# Mutations at the interface between a minibinder and an Mrr domain protein

A proline lodged within a helix is the most distinctive residue of the site considered here, a helical surface of mixed hydrophobic and polar side chains. The target is a restriction endonuclease type IV Mrr domain-containing protein from Bacteroidota, and the binder is a 91-residue minibinder. All structures and changes in binding are computed, and none is confirmed by measurement.

Target sequence: MLNENNIVSLLAEHLKRNGYKINQALLTHQQGIDIIAESTKHMLYIEAKGETSSKEDSDRYGDPFNNSQIISHVSRAILASMKILHDKPAGSKTKAGIALPDTPPHRDLVEKVFNPIKTLGIKVFFVSDKNVVEQ

Starting binder sequence: HRDRDDDDDLDDLFEDLEDAGVDPEFVREVFDEEEKKNGSLPPDVMQDVKFIIAFFILNQKNDDDDDDFDNPDSLRENFKELFDMIFDILQ

In silico complex, binder last:
Amino acid sequence: MLNENNIVSLLAEHLKRNGYKINQALLTHQQGIDIIAESTKHMLYIEAKGETSSKEDSDRYGDPFNNSQIISHVSRAILASMKILHDKPAGSKTKAGIALPDTPPHRDLVEKVFNPIKTLGIKVFFVSDKNVVEQ
Amino acid sequence: HRDRDDDDDLDDLFEDLEDAGVDPEFVREVFDEEEKKNGSLPPDVMQDVKFIIAFFILNQKNDDDDDDFDNPDSLRENFKELFDMIFDILQ
Repeated sequence: MLNENNIVSLLAEHLKRNGYKINQALLTHQQGIDIIAESTKHMLYIEAKGETSSKEDSDRYGDPFNNSQIISHVSRAILASMKILHDKPAGSKTKAGIALPDTPPHRDLVEKVFNPIKTLGIKVFFVSDKNVVEQ
Repeated sequence: HRDRDDDDDLDDLFEDLEDAGVDPEFVREVFDEEEKKNGSLPPDVMQDVKFIIAFFILNQKNDDDDDDFDNPDSLRENFKELFDMIFDILQ
């Protein structure tokens, strides 16, 4: 099971291996965009969500999120990406994406909203212990 | 395009919104108003916009016990802000 900090770390490593410079990779308690990565052509801004709580709220730490929580997390990640594409912090070089656990609940949900995601130009990364898959 | 992938998906979201206490006639009114503002968008793009906005509103309702969703003026402003943001992204 991957919490948000795990997703951020795994995706940042993947991006480094694929030619990105990692300008920012935040822990859960930090405010801001979870990952900011730079290539020769663009700046990539990524919001990440885990499948378990990474907060030190004792009762839920490490517990898997239910389906309602997964929907909420994906919705918030998409909205954060829209705000980046709207604000254009790197102008025409601005790219935005979401990073989610590579699990059936996350894949099934993204499939339901994939047409809007594609229309908006939001990238999707599915992250597991073994690999990262971009949609 | 009247296939299932467009109309059926949005209808399902409208049913979910109604179940969550959001008046479907209110949603249609707001969608009609916003669609008139941006009539130059292709119909399939406008359907994507309506779909994702309905998705956001439904999921805000599930996360927030705040009375803002019971207030029609606040709900209308929330829809308008989402539409304005998306229209800016697409232009």

The binder initially meets the target mainly through its third and fourth helices. Every mutation is in the binder, and each candidate is built from and compared with the incumbent, the best design so far.

## Asp48Asn and Ile89Arg

Mutating aspartate 48 to asparagine and isoleucine 89 to arginine probably brings a large loss in predicted affinity. In the starting binder, Asp48 hydrogen-bonds to the target's Thr119, while Ile89 rests against its Met82, Leu85 and His86. The candidate cannot be placed reliably, so its contacts are unknown. Removing one charge and putting another on a largely hydrophobic patch could each be costly.

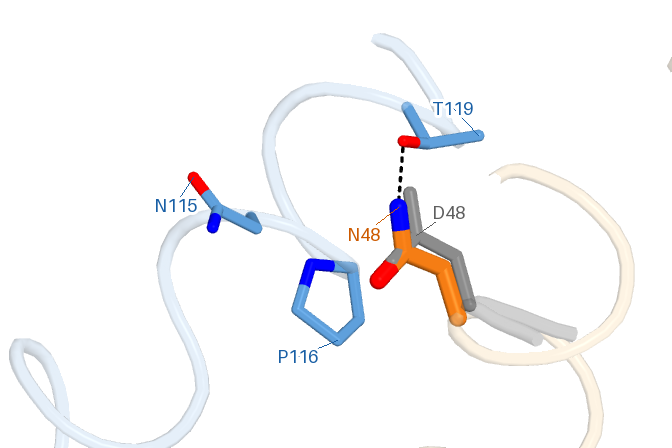
Asp48Asn beside target Asn115, Pro116 and Thr119, with the old side chain gray, the new one orange and target residues blue. Each close-up shows one of several predicted models, with close polar atoms joined by dashes; only those that persist from model to model count as bonds in the text.

## Asp48Ser and Phe56Tyr

The mutant carrying aspartate 48 to serine and phenylalanine 56 to tyrosine looks, in prediction, like a long step backward. The short serine reaches only the target's Pro116 and loses the bond to Thr119. Tyrosine keeps target Ser75 and Leu79 but gives up Ile78 and Met82, perhaps because its hydroxyl suits that nonpolar surface poorly. Either loss may be responsible.

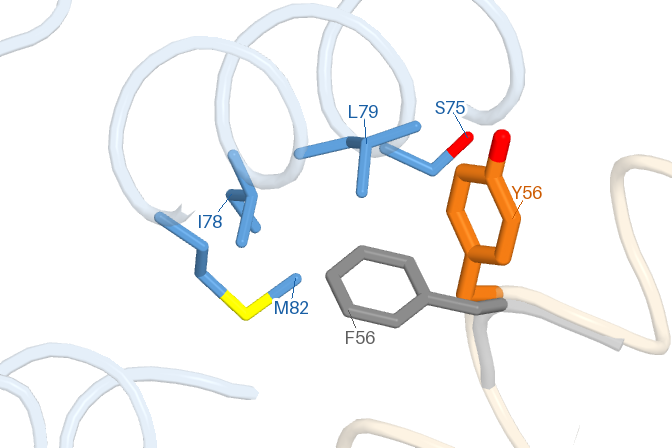
Phe56Tyr with target Ser75, Ile78, Leu79 and Met82.

## Phe51Val and Asn59Gly

Versus the incumbent, the candidate with phenylalanine 51 to valine and asparagine 59 to glycine is predicted to bind better. Both residues shrink: valine retains target Pro116 but not Val113, and glycine only grazes the Ser75 that asparagine leaned on. Elsewhere on the third helix, Ile52 gains target Leu120, Phe55 gains Val74 and Leu58 gains Ile71. Less bulk may let the helix settle closer. Both mutations are carried forward in the new incumbent.

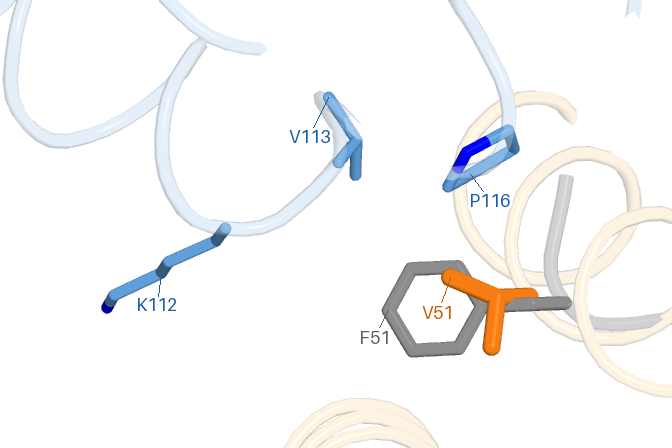
Phe51Val with target Lys112, Val113 and Pro116.

## Ile89Ser and Leu90Phe

With isoleucine 89 to serine and leucine 90 to phenylalanine, modelled recognition of the target is poorer than in the incumbent. Serine surrenders the hydrophobic contact with target Met82. Phenylalanine spreads over target Pro116, Thr119 and Leu120, while the binder's Asp48 loses Thr119 and its Val51 loses Pro116. The ring may therefore gain its contacts at the expense of the third helix.

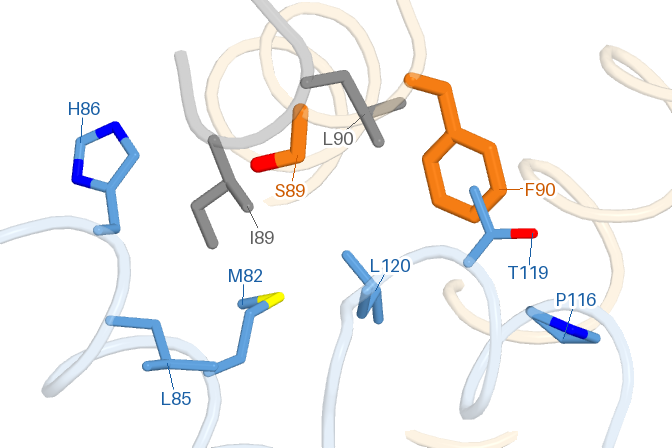
Ile89Ser and Leu90Phe with target Met82, Leu85, His86, Pro116, Thr119 and Leu120.

## Val51Ile and Leu82Glu

Changing valine 51 to isoleucine and leucine 82 to glutamate is expected to leave binding essentially as it is. Isoleucine recovers target Val113, and glutamate lies against the target's Leu79, which the leucine only brushed. The added contact brings no evident benefit, and the incumbent stays.

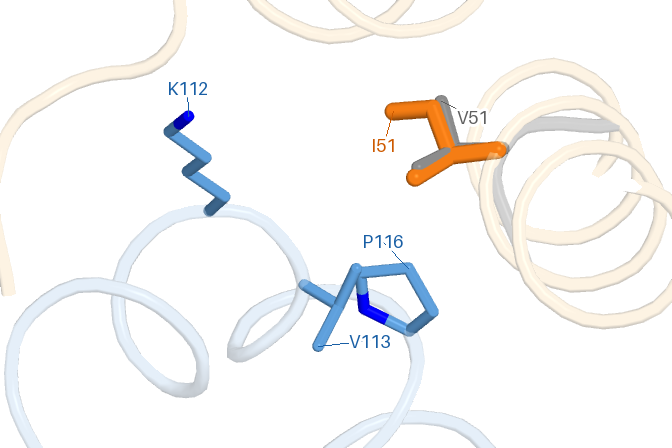
Val51Ile with target Lys112, Val113 and Pro116.

## Phe56Leu and Asn62Lys

Per the model, phenylalanine 56 to leucine with asparagine 62 to lysine probably boosts affinity. Leucine covers the same target residues as the ring did, Ser75, Ile78, Leu79 and Met82, and lysine replaces asparagine against target Ser68. These unchanged partners do not explain the gain. Leucine may fit more comfortably, or lysine may offset some of the binder's considerable negative charge. This candidate becomes the incumbent.

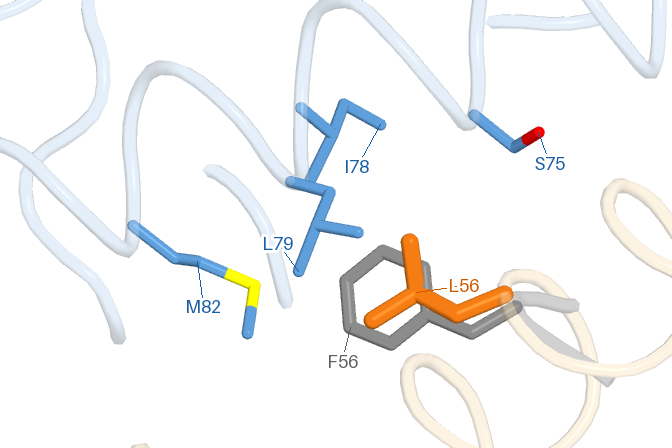
Phe56Leu with target Ser75, Ile78, Leu79 and Met82.

## Gln47Leu and Asp48Glu

Glutamine 47 to leucine with aspartate 48 to glutamate probably makes no real difference to predicted affinity. Position 47 has no stable partner on the target in either form. Glutamate packs less against target Thr119 but preserves the hydrogen bond, so the longer acid seems able to do the same job. The binder's Asp6 also gains a bond to target Asn115, to no apparent advantage.

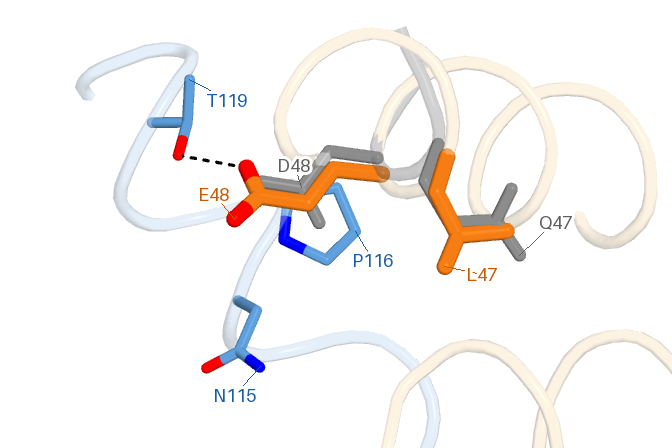
Asp48Glu and Gln47Leu with target Asn115, Pro116 and Thr119.

## Asp48Glu and Asp88Ser

The mutant combining aspartate 48 to glutamate and aspartate 88 to serine looks like a wash in the model. Glutamate again bonds to target Thr119. Serine loses the hydrogen bond to target His86, while the binder's Ile89 and Leu90 pick up target Leu120. The histidine bond appears dispensable, unless that new packing compensates.

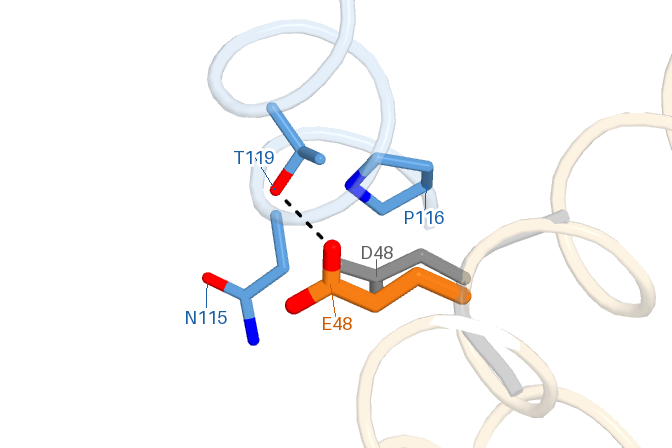
Asp48Glu with target Asn115, Pro116 and Thr119.

## Phe55Tyr and Leu90Met

Versus the incumbent, the candidate with phenylalanine 55 to tyrosine and leucine 90 to methionine is predicted to bind worse. Tyrosine keeps the ring's contacts with target Ile71, Val74, Ser75, Ile78, Leu109 and Val113, and adds a hydrogen bond to the backbone of Ile71. That bond may not repay the cost of stripping water from a hydroxyl in so hydrophobic a pocket. Methionine could also be responsible, since it only skims target Thr119, where leucine sat firmly.

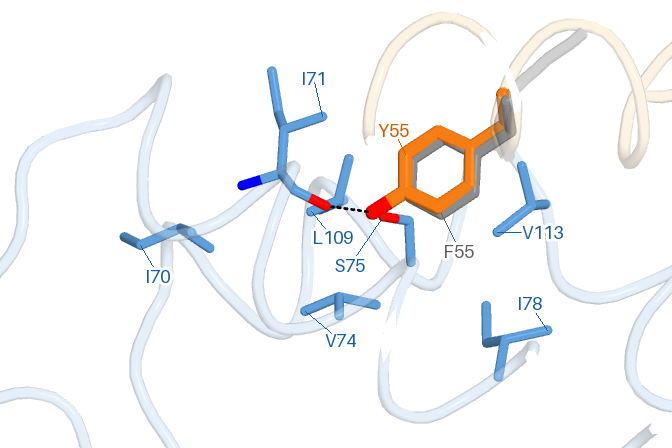
Phe55Tyr with target Ile71, Val74, Ser75, Ile78, Leu109 and Val113.

## Asp48Glu and Met85Leu

In the variant with aspartate 48 to glutamate and methionine 85 to leucine, computed recognition about equals that of the incumbent. The bond to target Thr119 persists. The shorter leucine keeps target Met82 and His86 but no longer reaches Leu79 or Lys83, while the binder's Ile52 gains target Val113 and its Ile89 and Leu90 gain Leu120.

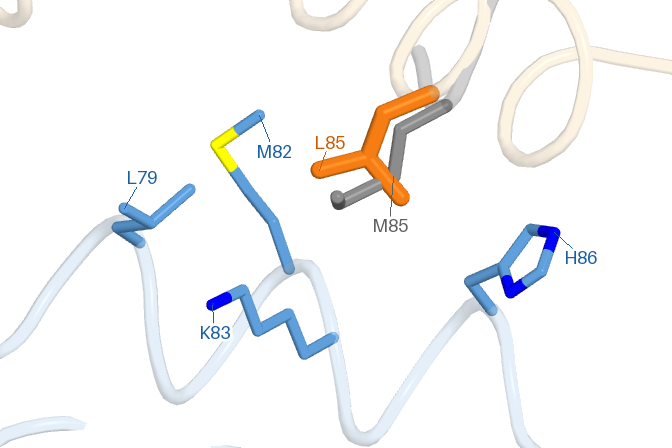
Met85Leu with target Leu79, Met82, Lys83 and His86.

## Lys80Ser and Met85Leu

Changing lysine 80 to serine and methionine 85 to leucine is expected to leave binding much as it is. Neither residue at position 80 engages the target consistently. Leucine again holds only target Met82 and His86, this time without gains elsewhere, which suggests that methionine's longer reach contributes little.

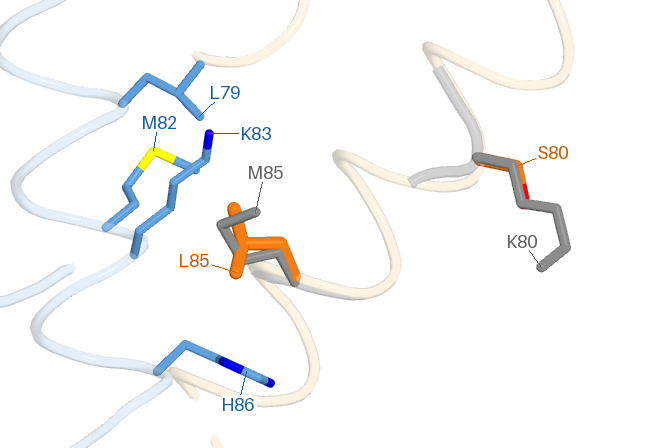
Met85Leu and Lys80Ser with target Leu79, Met82, Lys83 and His86.

## Asp48Glu and Gln60Met

Per the model, aspartate 48 to glutamate with glutamine 60 to methionine probably does not alter affinity. Glutamate maintains its bond to target Thr119. Methionine, like glutamine, only grazes target Ser75 and Leu79, so its greater hydrophobicity presumably finds little surface to bury.

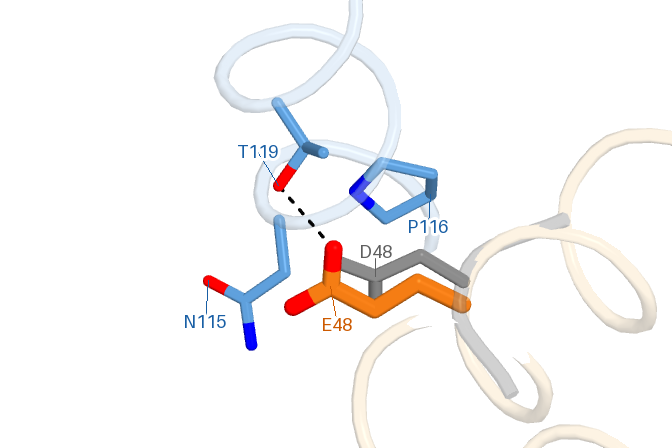
Asp48Glu with target Asn115, Pro116 and Thr119.

## Asp12Glu and Asp48Glu

Aspartate 12 to glutamate with aspartate 48 to glutamate probably yields no real change in predicted affinity. Position 12, on the first helix, now just reaches target Lys112, but the opposite charges form no salt bridge. Glu48 bonds to target Thr119 as the aspartate does, and the incumbent is retained.

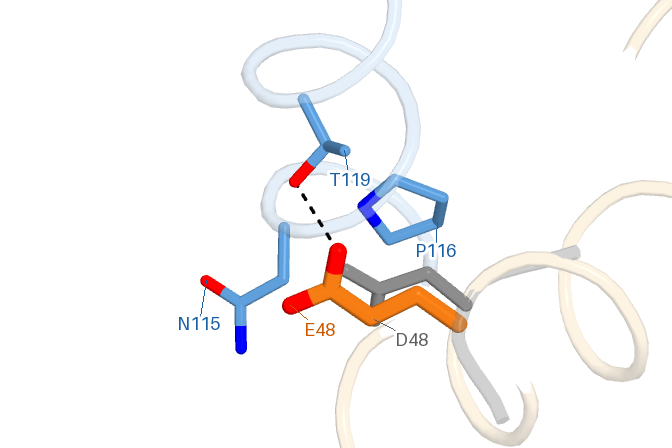
Asp48Glu with target Asn115, Pro116 and Thr119.

## Gly59Gln and Leu90Tyr

The mutant with glycine 59 to glutamine and leucine 90 to tyrosine looks like a major step backward in the model. Glutamine presses on target Ile71 and Ser75, while the binder's Phe55 loses target Val74 and Ile78 and its Leu58 loses Ile71. This partly reverses the packing that arrived with glycine, suggesting that a side chain here props the helix away. Tyrosine also abandons leucine's contact with target Thr119, so the cause may be shared.

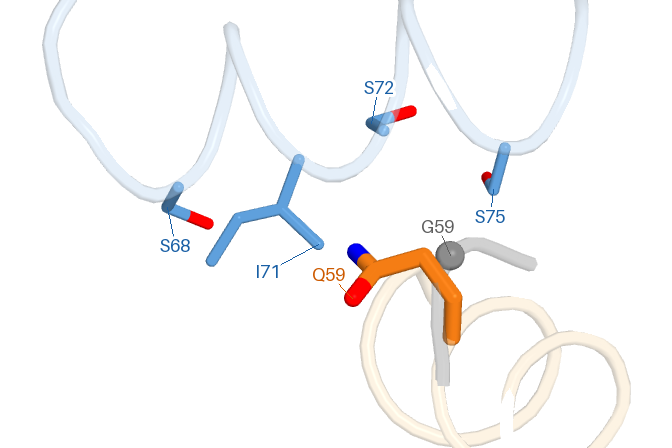
Gly59Gln with target Ser68, Ile71, Ser72 and Ser75.

## Asp48Leu and Phe55Val

Versus the incumbent, the candidate with aspartate 48 to leucine and phenylalanine 55 to valine is predicted to bind far worse. The binder shifts on the target. Leucine, unable to hydrogen-bond through its side chain, leaves target Thr119 for Ile78, Val113 and Pro116. Valine sits against target Ile71, Ser72 and Ser75, out of reach of Leu109 and Val113. Together the mutations seem to remove the anchors that hold the third helix in register.

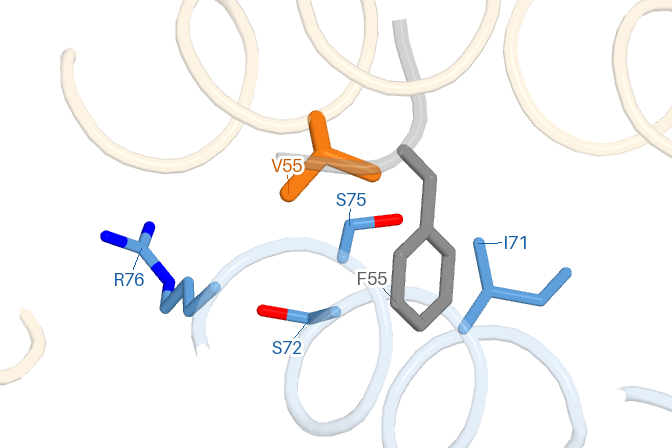
Phe55Val with target Ile71, Ser72, Ser75 and Arg76, the old binder laid onto the new pose.

## Arg4His and Asp88Glu

With arginine 4 to histidine and aspartate 88 to glutamate, modelled recognition is about equal to that of the incumbent. Position 4 lies in a loop with no lasting target contact before or after. Glutamate reproduces both the packing and the hydrogen bond at target His86, as befits a conservative exchange.

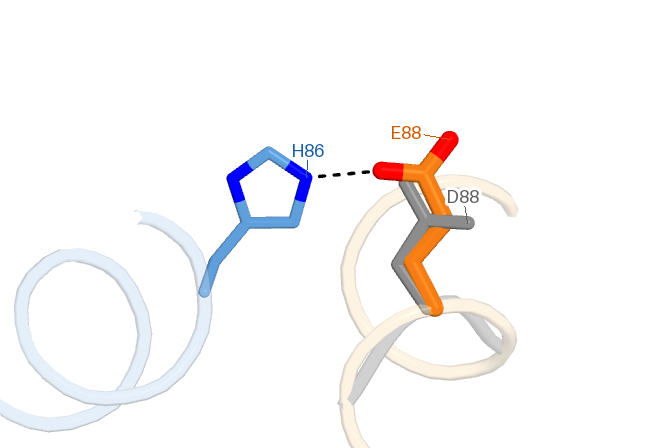
Asp88Glu with target His86.

## Asp63Lys and Asp64Lys

Changing aspartate 63 to lysine and aspartate 64 to lysine is expected to leave binding about as it is. At position 63, a salt bridge with target Arg76 gives way to neighbouring like charges, while position 64 remains without a regular partner. The contacts would suggest a penalty, but water may screen the charges on this loop. The incumbent stays.

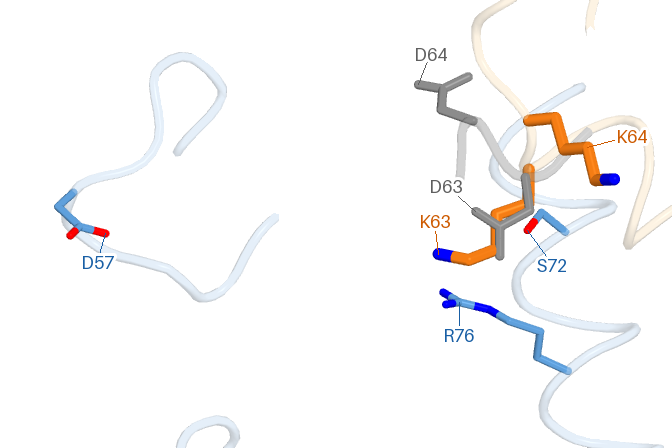
Asp63Lys and Asp64Lys with target Asp57, Ser72 and Arg76.

## The resulting design and what the target favors

The best design carries phenylalanine 51 to valine, phenylalanine 56 to leucine, asparagine 59 to glycine and asparagine 62 to lysine. It is predicted to bind far better than the starting binder, through a confidently modelled interface.

Final binder sequence: HRDRDDDDDLDDLFEDLEDAGVDPEFVREVFDEEEKKNGSLPPDVMQDVKVIIAFLILGQKKDDDDDDFDNPDSLRENFKELFDMIFDILQ

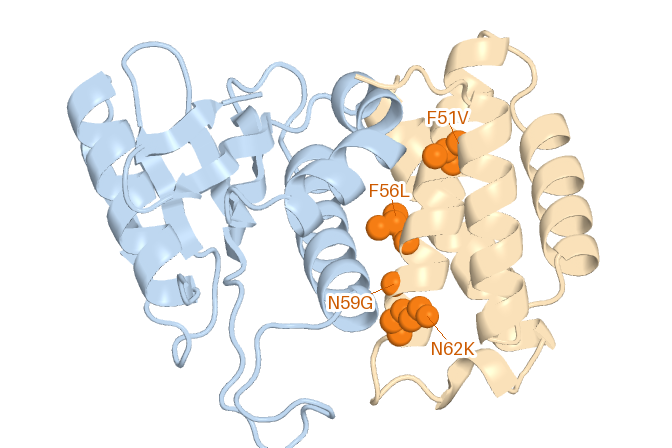
The whole final complex, with the target pale blue, the binder pale orange and side chains that differ from the start as orange spheres.

Because mutations come in pairs, the preferences of single positions remain inferences. The predictions favor a closely seated third helix, with Phe55 in the pocket around target Ile71, Val74, Ile78, Leu109 and Val113. They favor valine or isoleucine at binder position 51 against target Pro116, Ile52 beside it, leucine at 56 against target Leu79 and Met82, and glycine at 59. Lysine at 62 accompanies a gain, though its share is unknown. Position 48 is best served by aspartate or glutamate bonding to target Thr119.

On the fourth helix, the predictions favor aliphatic cover for the surface around target Met82, His86 and Thr119: methionine or leucine at binder position 85, isoleucine at 86 and 89, and leucine at 90. The binder's polar contacts from positions 63 and 88 appear optional. Changes to avoid, each seen only in candidates predicted to be weaker, are loss of the acid at 48, tyrosine or valine at 55, tyrosine at 56, glutamine at 59, serine or arginine at 89, and an aromatic residue or methionine at 90.